# Designing a minibinder against Fusobacterium Cas2

The target is the CRISPR-associated endonuclease Cas2 from Fusobacterium.

Target sequence: MKYIISYDISNNIKRKEFSIFLISNNFIRIQKSIFLGEIKKEFLLEKTLIFNSFLNNKNDSLFICPLCCEDLYKSYFLGKTFDLDNFDSFKQFILF

Starting binder sequence: GRAELLREAQRIAAEIRSRDARRLARRAFRPVLERAERQGSEDAIEAAIRIRIRILAFFLRRERQ

Here is the predicted structure of the unmutated complex.
């Protein structure tokens, strides 16, 4: 299953550490604080408990949204690009 | 530095009693470690150890509740 993870983390050190944690788990950056990845739902649920350890519960937030292949295929990327080549590889299972 | 971070990680790990918690912490850390080893830089290794400390602290706090 594909997921978008978007975060708003105020602490600079925790924010950097969280981005490294996502990259290490094969998520790719598509905006400063938005990542795209593919992971089994069961493994994502396990990791969400750990994700919470990077947040200050007063000021920080984490948004996790499942994304089906059809919606990903229909999506656009405008302006500054991050991992565009990896983003296109995520679209590969959609027939053109 | 690295030595201080490693000692902190060891102190927290020694306080975790649950075998399941230790196993889950290792599982969560493994991909972070593998990436740091591929990069090889001192900064990458130190960042990985900081993330390990955060993972270990989470499981220790959860165990004490």
């Amino acid at each position: 299953m594909k997921y978008i993870i978007s975060y708003d983390i105020s602490n600079n050190i925790k924010r950097k550490e969280f981005s490294i944690f996502l990259i290490s788990n094969n998520f790719i950056r598509i905006q400063k604080s938005i990542f795209l990845g593919e992971i089994k739902k069961e493994f994502l649920l396990e990791k969400t408990l750990i994700f919470n350890s990077f947040l200050n519960n007063k000021n920080d937030s984490l948004f996790i949204c499942p994304l089906c292949c059809e919606d990903l295929y229909k999506s656009y990327f405008l302006g500054k690009t991050f991992d565009l080549d990896n983003f296109d590889s995520f679209k590969q299972f959609i027939l053109f | 530095g690295r030595a201080e971070l490693l000692r902190e990680a060891q102190r927290i790990a020694a306080e975790i009693r649950s075998r399941d918690a230790r196993r889950l912490a290792r599982r969560a850390f493994r991909p972070v470690l593998e990436r740091a080893e591929r990069q090889g830089s001192e900064d990458a290794i130190e960042a990985a150890i900081r993330i390990r400390i955060r993972i270990l602290a989470f499981f220790l706090r959860r165990e004490r509740q």

All structures and binding outcomes here are computer predictions, not measurements.

1. The first design puts asparagine in place of Arg50, a residue of the binder's third helix that rests against target Glu17. Computed binding goes down, and the starting binder remains the reference, the best design so far. The mutant has no reliably predicted position on the target; asparagine may be too short to reach this surface.

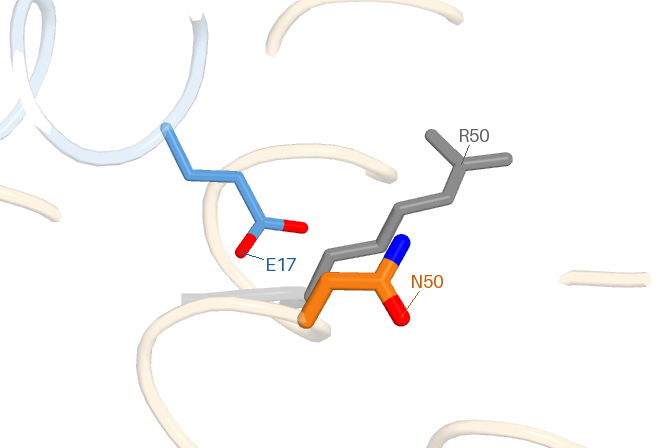
Asparagine (orange) in place of binder Arg50 (gray), with target Glu17 (blue). In every panel, a dashed line is a polar contact in that particular model; only those that persist from model to model count as bonds in the text.

2. This design has arginine in place of Pro31, in the second helix, and methionine in place of Ile55, in the third. The proline contacts target Ser24, while the isoleucine grazes target Phe21 and Ile50. Computed binding goes down, so neither mutation is kept. The modelled complex is uncertain, and either change could be responsible.

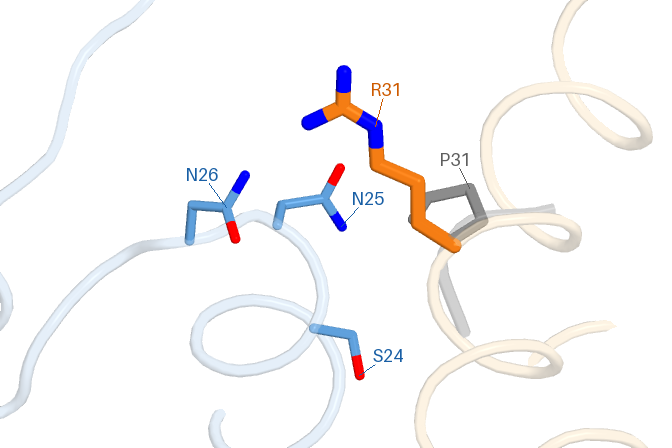
Arginine in place of binder Pro31, with target Ser24, Asn25 and Asn26.

3. Next come glutamate in place of Ala28 and lysine in place of Ile55. Both original residues lightly brush target Phe21 and Ile50. Computed binding goes down sharply, and the reference stands. No dependable complex emerges, but charges probably suit this hydrophobic patch poorly, since burying them means stripping away their water.

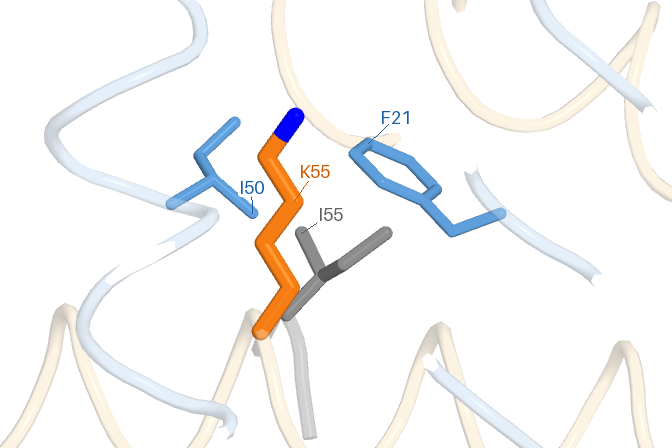
Lysine in place of binder Ile55, overlaid on the reference pose, with target Phe21 and Ile50.

4. The binder receives valine in place of Arg50 and lysine in place of Arg54. Both arginines meet target Glu17, Arg54 through a salt bridge; Arg54 also touches target Ser53, Phe54 and the similarly charged Lys14. Computed binding goes down steeply, and both mutations are dropped. The new contacts are unclear. Lysine may be a poor substitute for arginine's broad, flat tip, though valine could also contribute.

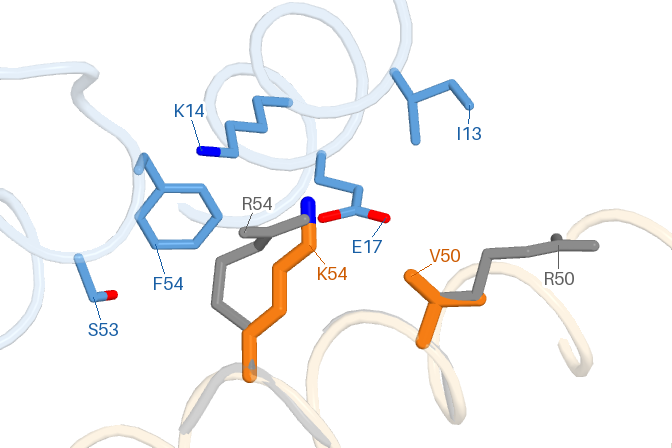
Lysine in place of binder Arg54 and valine in place of Arg50, overlaid on the reference pose, with target Ile13, Lys14, Glu17, Ser53 and Phe54.

5. Methionine in place of Arg50, which lies against target Glu17, is paired with serine in place of Ala57, which has no lasting target contact. Computed binding goes up greatly, making this the new reference. Met50 only skims target Ile13 and Glu17. Elsewhere, binder Leu24 now meets target Glu46 and binder Ala28 settles against target Phe21 and Ile50, while binder Phe58 leaves target Ile50. Closer seating of the second helix may explain the gain, which cannot be assigned to either mutation alone.

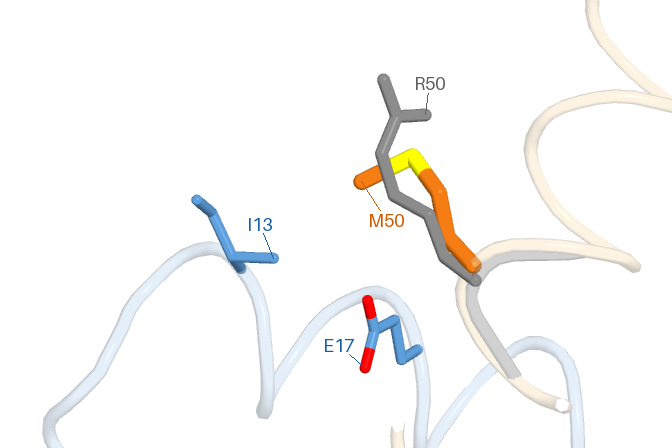
Methionine in place of binder Arg50, with target Ile13 and Glu17.

6. The mutation here is tyrosine in place of Pro31, which in the current reference touches target Asn25. Computed binding goes down a long way, and proline stays. The binder's placement becomes uncertain. A bulky ring may crowd the interface, or proline may give the helix a useful local shape.

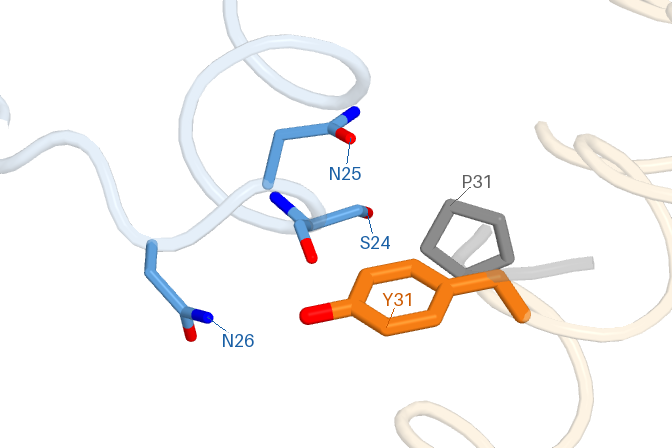
Tyrosine in place of binder Pro31, overlaid on the reference pose, with target Ser24, Asn25 and Asn26.

7. This design carries serine in place of Val32, whose side chain sits against target Phe21 and Ser24. Computed binding goes down markedly, so valine is retained. There is no trustworthy structure to inspect, but a small polar serine probably cannot cover the target's aromatic ring as valine does.

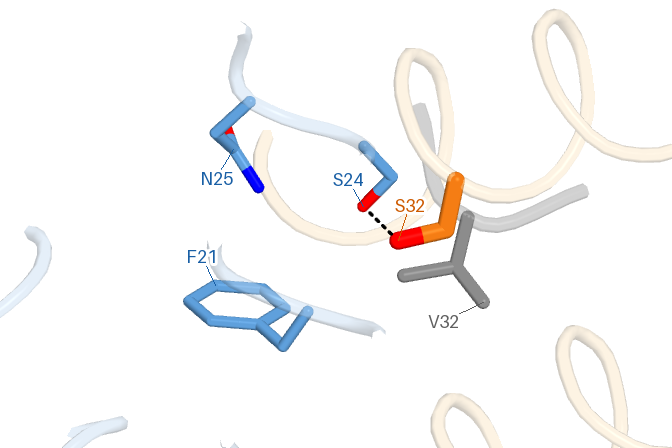
Serine in place of binder Val32, with target Phe21, Ser24 and Asn25.

8. Leucine goes in place of Phe59, which leans on target Leu49 and Ile50. Computed binding goes up, and the design becomes the reference. Leu59 makes only glancing contact with those residues, but binder Leu24 now engages both, while binder Pro31 loses target Asn25. The smaller hydrophobic side chain may leave room for Leu24 to move in.

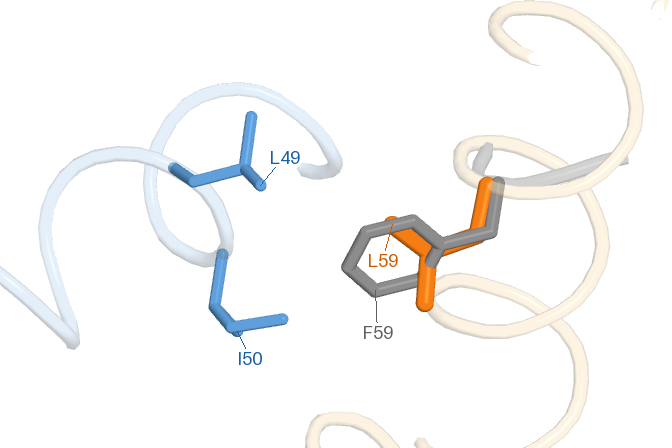
Leucine in place of binder Phe59, with target Leu49 and Ile50.

9. In the first helix, methionine stands in place of Leu6, which makes no consistent contact with the target. Computed binding is essentially unchanged, and the reference keeps leucine. Methionine also stays off the interface, which likely explains the result, although binder Ile55 picks up a contact with target Phe21.

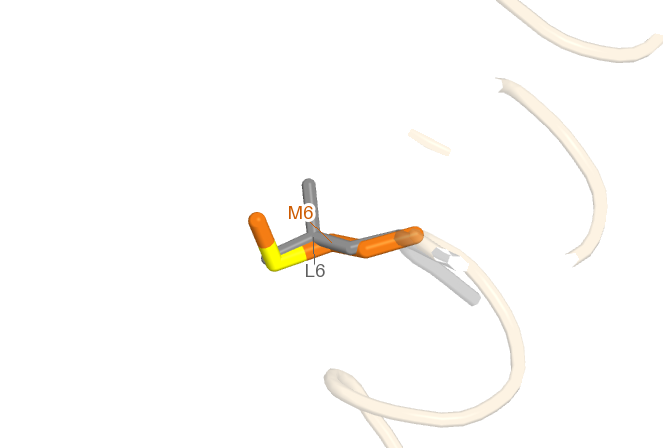
Methionine in place of binder Leu6, with no target residue near enough to show.

10. Glycine in place of Ala28 accompanies valine in place of Phe58. The alanine nestles against target Phe21 and Ile50, and the phenylalanine spans target Leu49, Asn52 and Ser53. Computed binding goes down heavily, and neither mutation is carried forward. The prediction settles on no clear arrangement. Both changes remove nonpolar surface and are less favorable in a helix, so either could cause the loss.

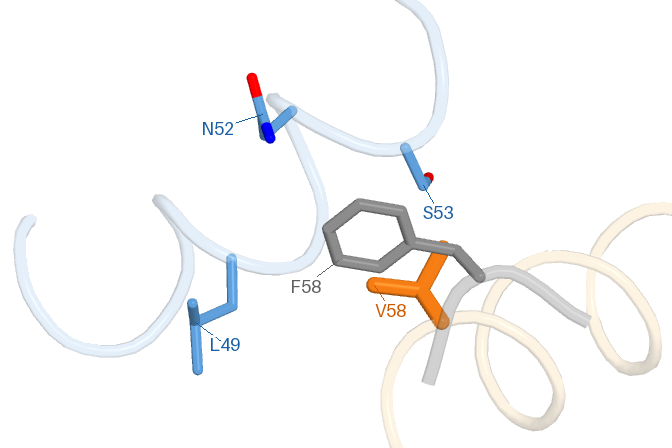
Valine in place of binder Phe58, with target Leu49, Asn52 and Ser53.

11. This design combines lysine in place of Arg35, which lies along target Ile23 and Ser24, with alanine in place of Ile55, which contacts target Ile50. Computed binding goes down substantially, leaving the reference as it is. No reliable complex is predicted. Alanine may leave a hydrophobic gap, or lysine may fit less well than arginine; the effects cannot be separated.

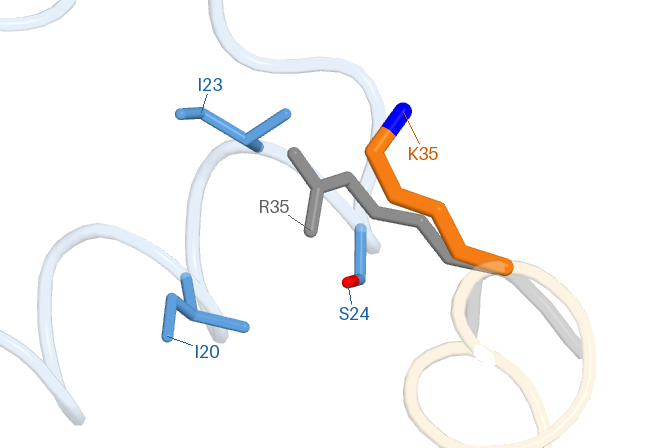
Lysine in place of binder Arg35, with target Ile20, Ile23 and Ser24.

12. The binder takes tyrosine in place of Arg52, a third-helix residue without a persistent target contact. Computed binding goes up, and Tyr52 joins the reference. The tyrosine does not engage the target either, but binder Arg54 now presses against its salt-bridge partner, target Glu17, and binder Leu59 closes on target Leu49. The benefit seems indirect, perhaps through the way the helix sits.

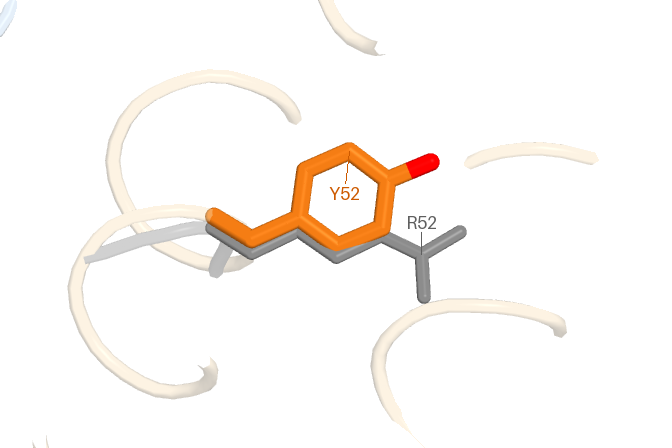
Tyrosine in place of binder Arg52, with no target residue near enough to show.

13. Leucine appears in place of Ile51, which fits among target Glu17, Ile20 and Phe54. Computed binding goes down sharply, so isoleucine stays. The mutant cannot be placed with confidence. Because these side chains are equal in size and similarly hydrophobic, the position of the branch probably matters.

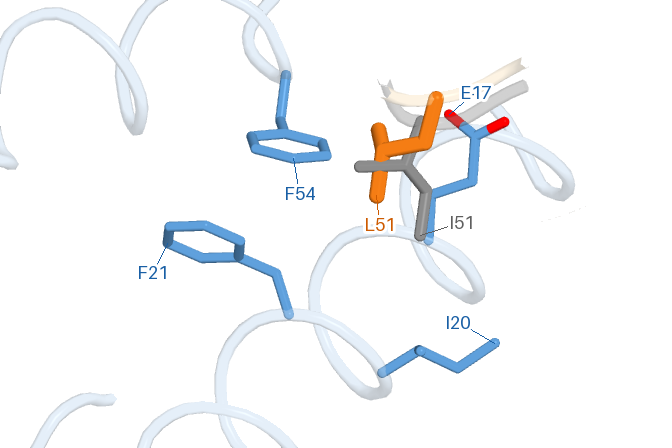
Leucine in place of binder Ile51, with target Glu17, Ile20, Phe21 and Phe54.

14. Here the mutation is asparagine in place of Arg54, which contacts target Lys14, Ser53 and Phe54 and forms the salt bridge with target Glu17. Computed binding goes down greatly, and the reference holds. Asn54 touches target Ser53 and hydrogen-bonds to its backbone, but the other contacts disappear. That bond apparently cannot make up for arginine's reach and charge.

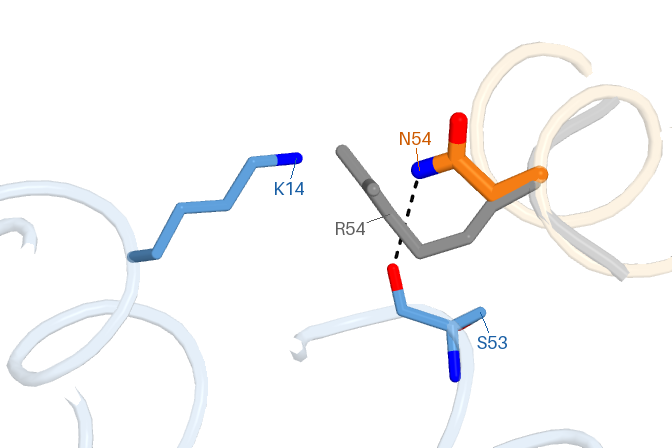
Asparagine in place of binder Arg54, with the reference binder overlaid on the new pose beside target Lys14 and Ser53.

15. This design puts proline in place of Leu24, which reaches target Glu46, Leu49 and Ile50. Computed binding goes down, and leucine is kept. Of those partners, Pro24 retains only Glu46. Lost hydrophobic contact is the likely cause, though proline may also disturb the second helix.

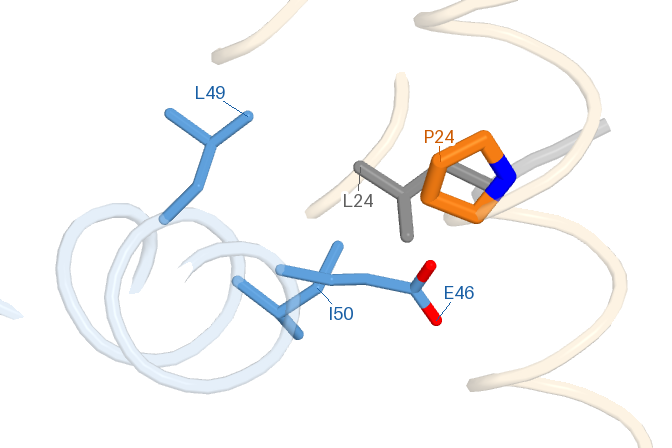
Proline in place of binder Leu24, with target Glu46, Leu49 and Ile50.

16. Lysine goes in place of Ile51, the residue seated against target Glu17, Ile20 and Phe54. Computed binding goes down steeply, and the reference is unchanged. No convincing bound structure results. Although lysine could in principle pair with the glutamate, it probably lacks the compact nonpolar shape this site favors.

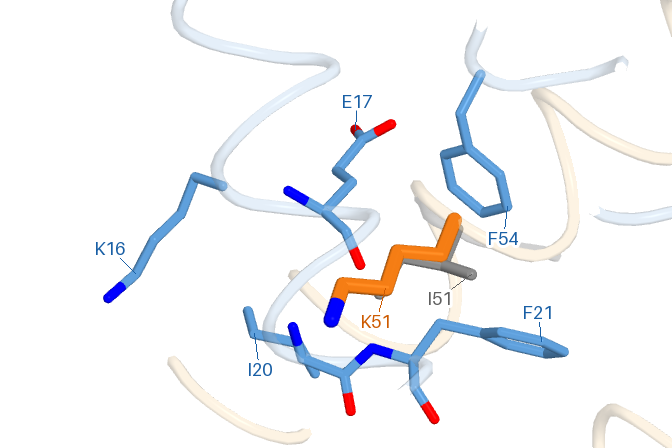
Lysine in place of binder Ile51, overlaid on the reference pose, with target Lys16, Glu17, Ile20, Phe21 and Phe54.

The best design overall is design 12, with a confidently modelled interface and computed binding far above that of the starting binder. It has methionine in place of Arg50, tyrosine in place of Arg52, serine in place of Ala57 and leucine in place of Phe59.

Final sequence: GRAELLREAQRIAAEIRSRDARRLARRAFRPVLERAERQGSEDAIEAAIMIYIRILSFLLRRERQ

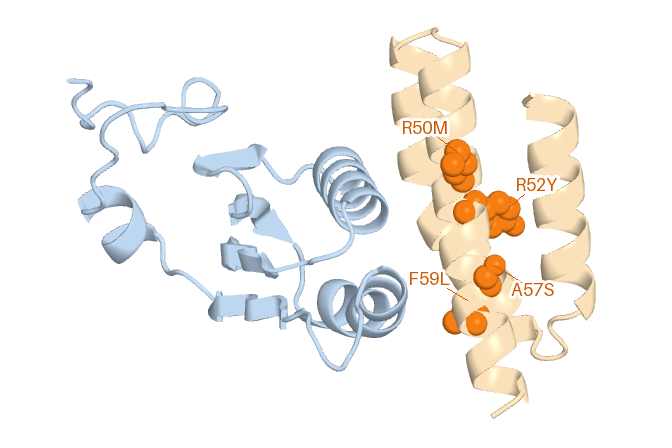
The final complex, with the target pale blue, the binder pale orange and the side chains that differ from the start as orange spheres.

The predictions favor a binder whose second and third helices cover the target's hydrophobic Ile20, Phe21, Leu49, Ile50 and Phe54. Single mutations give the clearest guidance: isoleucine at binder position 51, a long, positive arginine at 54 to pair with target Glu17, nonpolar valine at 32 and leucine at 24, proline at 31, and leucine over phenylalanine at 59. Tyrosine at 52 is favored too, even without a steady contact of its own.

Paired mutations give less certain support for a small alanine at binder position 28, hydrophobic bulk at 55 and 58, arginine at 35, and methionine at 50 together with serine at 57. Binder Arg27 forms a salt bridge with target Glu46 and binder Arg62 touches target Leu49, but neither is tested. The predictions argue against placing charged or polar side chains on the hydrophobic patch, shortening the arginine at 54, or assuming that a similar side chain will fit a closely matched site.